# Side-chain changes in a minibinder against the RecR Toprim domain

The target is the Toprim domain of recombination protein RecR from *Brachyspira hyodysenteriae*.

Target sequence: NKICIVESYPDMLAIEKTEEYNGVYHILGGLISPLKGIGISDIRIKELIERVNNNSIEEIMIAFSASLEADTTASYIYKTLKDNNFNGRITRITYGIS

Starting binder sequence: MRPLLMLFEVLEEMAARGSPEAARMIAEARRTVRERGDLEEAGEILRRLRRSRRPRNRFAATLLLMDVGAEQRRQRARRGQ

All structures and binding outcomes described here are computational predictions, and none has been measured.

## 1. M6H

M6, in binder helix 1, lies against target Y76, K79, T80 and D83. As a result of M6H, predicted affinity decreases, and the starting design remains the running best.

Histidine hydrogen-bonds to target D83 and still touches Y76, but leaves K79 and T80. The salt bridges from binder R2 to target D83 and from binder E13 to target K79 disappear, and binder E9 sits near the like charge of D83. These costs probably outweigh the new bond.

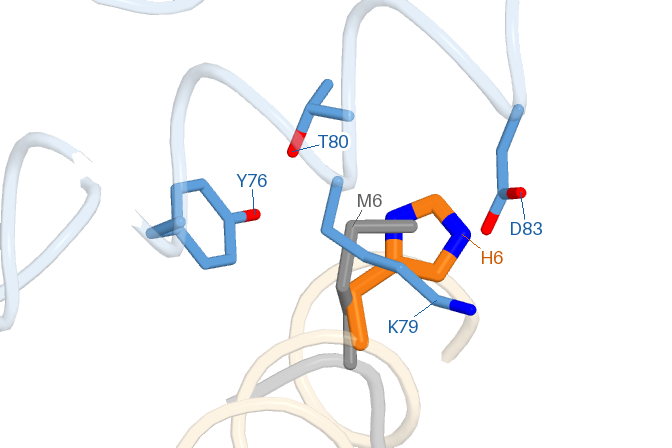
M6H, with the old side chain in gray, the new one in orange and target Y76, K79, T80 and D83 in blue. The close-ups each come from a single predicted structure, whose polar contacts are dashed; the text goes by what most predictions agree on, which may be fewer bonds.

## 2. F59W

F59, in binder helix 4, contacts target P34, L68, E69 and T72. The bottom line on F59W is greatly improved predicted binding, and the variant becomes the running best.

Tryptophan meets the same target residues, which its larger ring may cover more fully. Elsewhere, the backbone of binder P3 gains a hydrogen bond to target Y76, and binder D67 touches target I40 and hydrogen-bonds to its backbone. Binder M6 and M14 lose target K79 and D71, respectively. The gain may therefore owe as much to a resettled interface as to the ring itself.

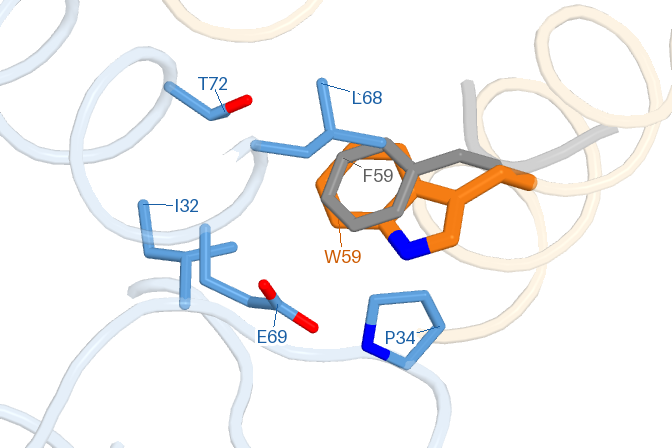
F59W beside target I32, P34, L68, E69 and T72.

## 3. P3E

P3, early in binder helix 1, now hydrogen-bonds through its backbone to target Y76. Carrying P3E, the binder is predicted to bind worse than the running best, so proline stays.

Glutamate only grazes target I40, K46 and Y76, and the hydrogen bond is gone. Binder M66 also loses contact with target P34, and binder D67 no longer rests against target I40. Proline's rigidity may help hold this particular arrangement together.

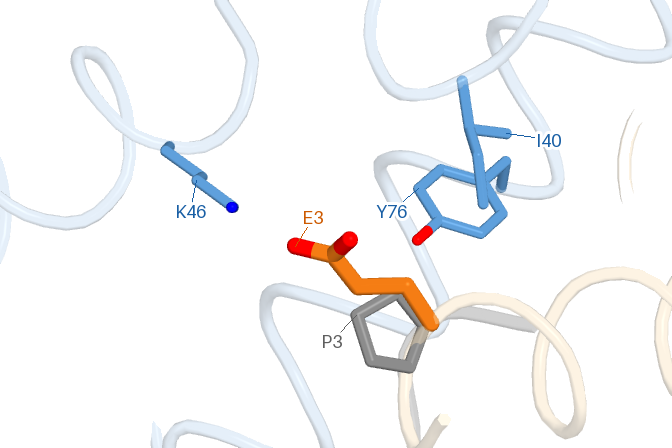
P3E with target I40, K46 and Y76.

## 4. L63M

L63, in binder helix 4, rests on I32 and P34 of a target loop. Predicted affinity for the L63M variant goes down sharply, and the change is dropped.

Methionine keeps those contacts and adds target S33, while binder M6 regains target K79. The contacts do not explain the loss, although a longer, more flexible side chain may fit poorly against the loop.

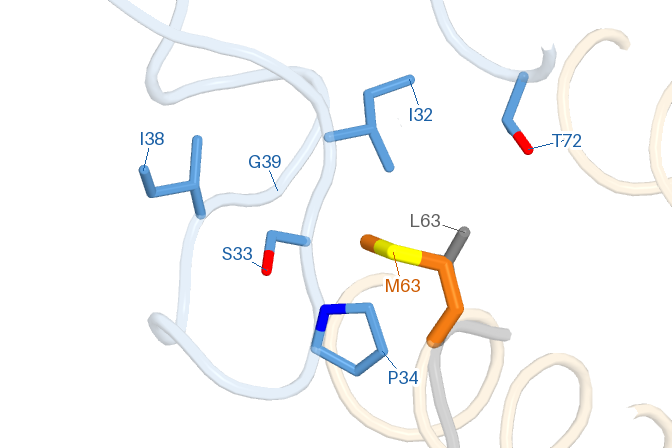
L63M among target I32, S33, P34, I38, G39 and T72.

## 5. D67E

D67, in binder helix 4, touches target loop residues G39 and I40 and hydrogen-bonds to the I40 backbone. With D67E in place, modelled binding rises, and the running best becomes F59W/D67E.

Glutamate retains the bond and the contact with target I40, though not with G39. Binder M6 and M14 recover target K79 and D71, while binder P3 loses its bond to target Y76. The extra methylene plausibly lets the carboxylate reach the loop backbone with less strain.

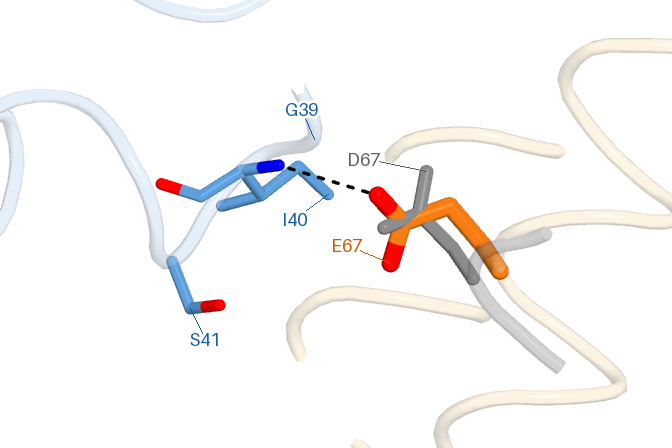
D67E next to target G39, I40 and S41.

## 6. M14Q

M14, in binder helix 1, lies against D71 and T72 on a target helix. As a result of M14Q, predicted affinity holds roughly steady, and the running best keeps methionine.

Glutamine exchanges that packing for a hydrogen bond to target T72. On this polar patch, the two kinds of interaction appear to be of similar value.

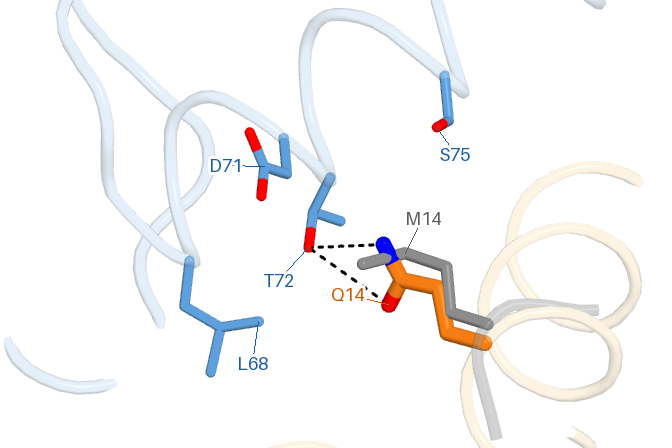
M14Q with target L68, D71, T72 and S75.

## 7. M6I

In the running best, binder M6 touches target Y76, K79, T80 and D83. The bottom line on M6I is improved computed binding, which makes M6I/F59W/D67E the running best.

Isoleucine keeps target Y76, K79 and D83 and gives up T80, so the gain does not come from new partners. A compact, less flexible hydrophobic side chain may settle more readily against the tyrosine ring and the aliphatic stem of the lysine.

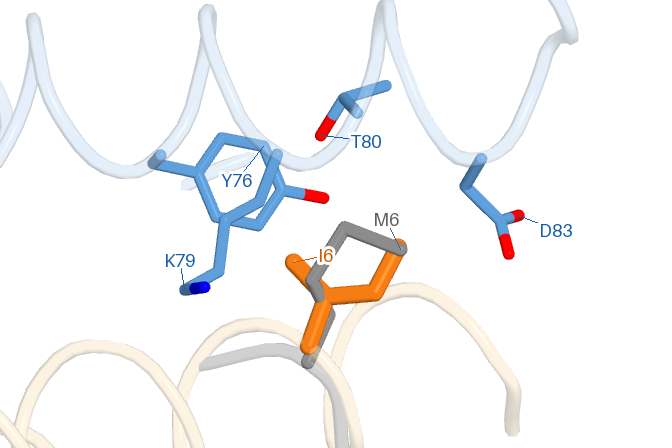
M6I beside target Y76, K79, T80 and D83.

## 8. W59F

Binder W59 contacts target P34, L68, E69 and T72, and W59F restores the starting residue. Carrying this change, the binder is expected to bind much like the running best, which retains tryptophan.

Phenylalanine reaches the same target residues. Given the large predicted gain in variant 2, the advantage of tryptophan seems to depend on the surrounding sequence. With binder I6 and E67 present, either aromatic ring serves, for reasons the contacts do not reveal.

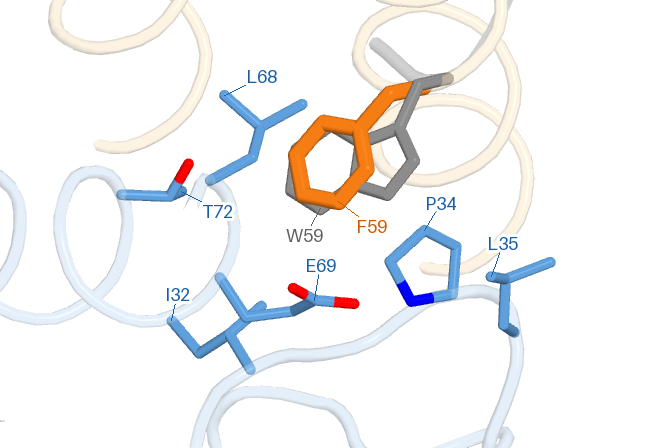
W59F among target I32, P34, L35, L68, E69 and T72.

## 9. E67W

Binder E67 leans on target I40 and hydrogen-bonds to its backbone. Predicted affinity for the E67W variant goes down steeply, so glutamate stays.

Tryptophan spreads across target I32, G39, I40 and Y76 but lacks the backbone bond. Binder L7 also loses target I40, and binder R56 loses target L68. The likely cause is that the indole cannot replace a carboxylate as a hydrogen-bond acceptor, while its bulk disturbs other contacts.

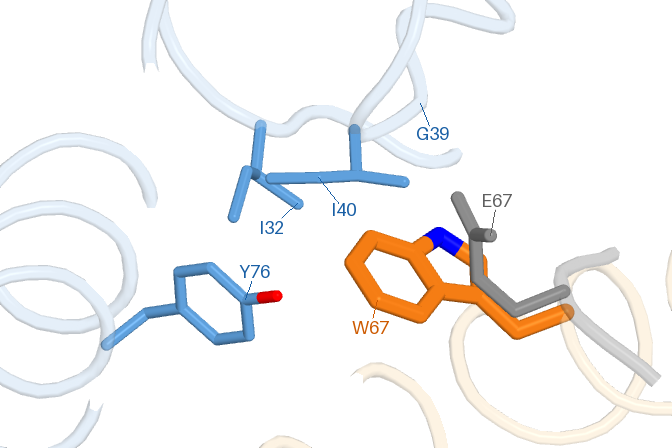
E67W with target I32, G39, I40 and Y76.

## 10. P3D

Binder P3 at this stage only brushes target I40 and Y76. With P3D in place, predicted binding stays about level, and the change is not carried forward.

Aspartate sits against target I40 and hydrogen-bonds to Y76, gains perhaps offset by the cost of partly burying a charge. Unlike P3E in variant 3, this change has no existing backbone bond to disrupt, which may explain why the two acids fare differently.

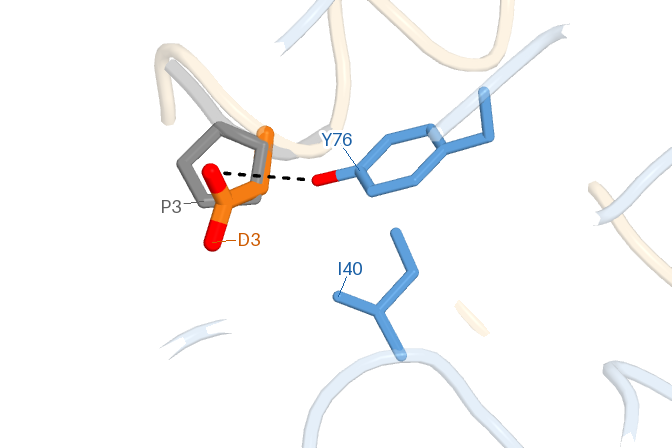
P3D next to target I40 and Y76.

## 11. L63G

L63G removes the binder side chain that contacts target I32 and P34. As a result of this change, computed affinity is essentially unchanged, and leucine is retained.

Glycine makes only marginal contact with target P34. Binder M66 exchanges P34 for target I38 and G39, and binder V10 picks up target T72. These adjustments may compensate for the missing side chain.

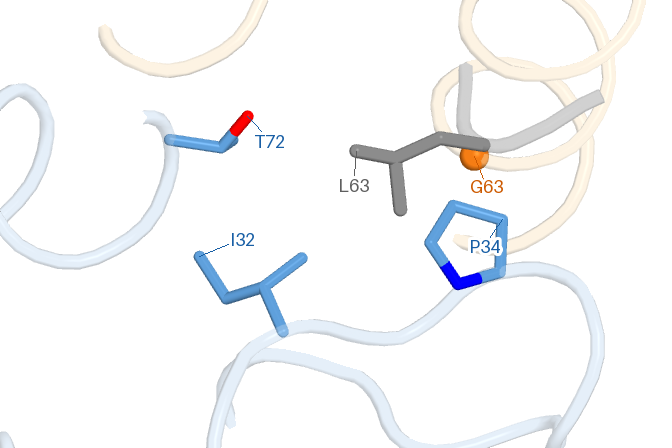
L63G with target I32, P34 and T72.

## 12. T62S

T62, in binder helix 4, touches target P34. The bottom line on T62S is that predicted binding is largely unaffected, and the running best stands.

Serine still reaches target P34, which suggests that the threonine methyl group contributes little. The salt bridge between binder E9 and target K79 disappears without evident cost.

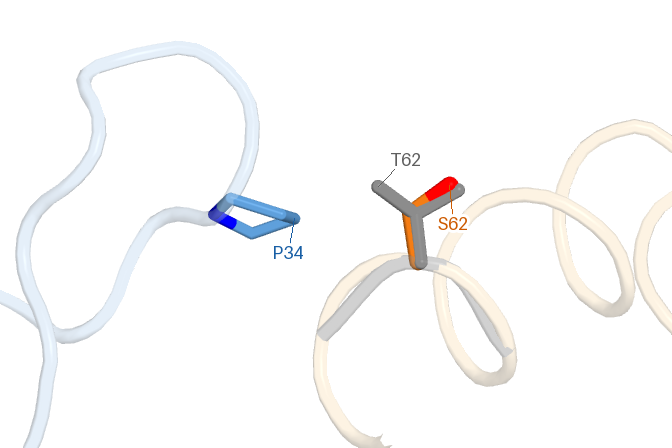
T62S beside target P34.

## 13. E9D

E9, in binder helix 1, lies along target K79 and forms a salt bridge with it. Carrying E9D, the binder is modelled to bind about as well as the running best, which keeps glutamate.

The shorter aspartate touches target K79 but no longer forms the bridge. As in variant 12, this ion pair appears dispensable, possibly because binder E13 pairs with the same lysine.

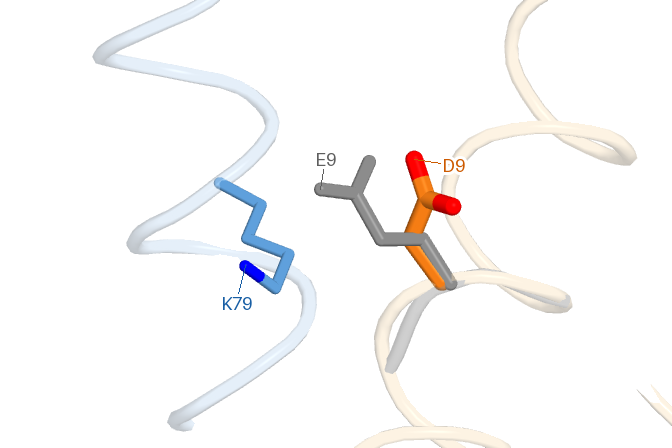
E9D next to target K79.

## 14. L63I

L63I replaces the binder leucine that rests on target I32 and P34 with its isomer. Predicted affinity for this variant goes down, and leucine stays.

Isoleucine touches the same target residues, so the contacts offer no explanation. Since glycine is tolerated here while methionine and isoleucine are not, an ill-fitting shape may cost more than an empty space.

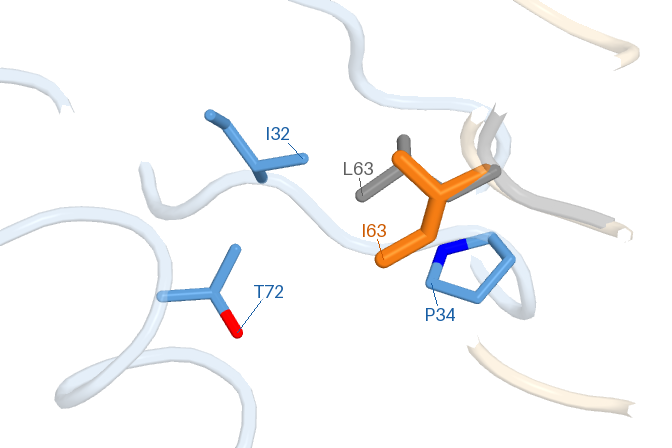
L63I with target I32, P34 and T72.

## 15. W59Q

Binder W59 spans P34 on the target loop and L68, E69 and T72 on the target helix. With W59Q in place, predicted binding falls far below that of the running best, and the change is dropped.

Glutamine retains only target P34, and binder M66 loses its own contact with that proline. Linking loop and helix probably takes the broad, flat surface that both phenylalanine and tryptophan provide.

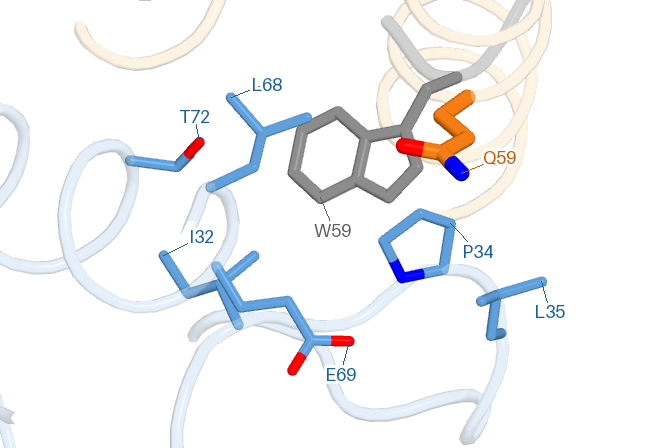
W59Q among target I32, P34, L35, L68, E69 and T72.

## 16. I6W

Binder I6 sits against target Y76, K79 and D83. As a result of I6W, predicted affinity decreases, so isoleucine is kept.

Tryptophan preserves those contacts, adds target T80 and hydrogen-bonds to D83, so no lost contact accounts for the result. Histidine also bonds to D83 and lowers predicted binding, which suggests that this stretch of target helix suits an aliphatic side chain better than a rigid ring.

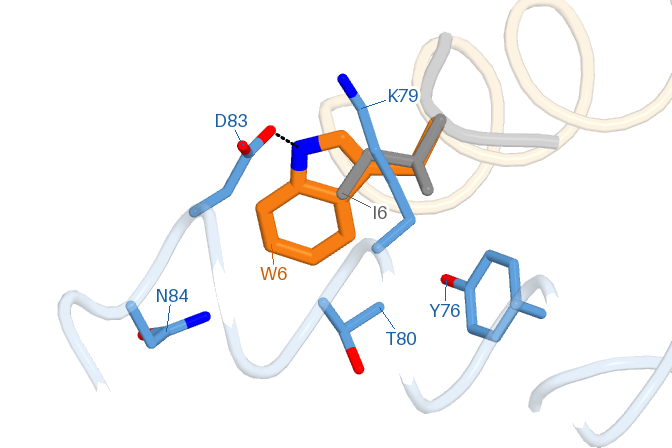
I6W beside target Y76, K79, T80, D83 and N84.

## Final design

The overall best is variant 7, M6I/F59W/D67E. It is predicted to bind far better than the starting design, and its interface is modelled with confidence.

Final binder sequence: MRPLLILFEVLEEMAARGSPEAARMIAEARRTVRERGDLEEAGEILRRLRRSRRPRNRWAATLLLMEVGAEQRRQRARRGQ

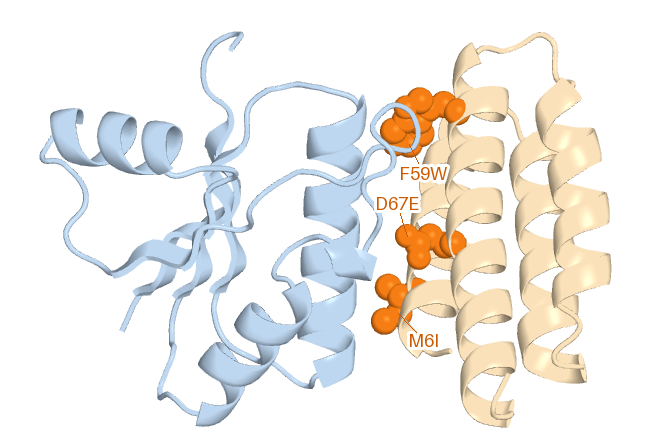
The final complex, with the target in pale blue, the binder in pale orange and the M6I/F59W/D67E side chains as orange spheres.

## What the target wants from a binder

The predictions favor a binder that engages both the target's helical face from L68 to D83 and the neighboring stretch from I32 to I40. On binder helix 4, they favor an aromatic ring at position 59 to span target P34, L68, E69 and T72. Tryptophan is far better in the starting sequence, but phenylalanine matches it once I6 and E67 are present. At position 67, they favor an acceptor for the target I40 backbone, with glutamate ahead of aspartate.

On binder helix 1, the predictions favor a compact aliphatic residue at position 6, against target Y76, K79 and D83, with isoleucine the best tried. Binder L7 and V10 also cover target Y76, and binder R2 and E13 pair with target D83 and K79, but none of these binder residues is varied. The binder tolerates P3D, E9D, M14Q, T62S and L63G individually, without predicted gain.

The predictions argue against glutamine at binder position 59, tryptophan at 67, histidine or tryptophan at 6, and methionine or isoleucine at 63. They also disfavor glutamate at 3, at least where proline's backbone bonds to target Y76. Touching more of the target is not enough, since L63M, E67W and I6W each extend a side chain's reach while lowering predicted binding.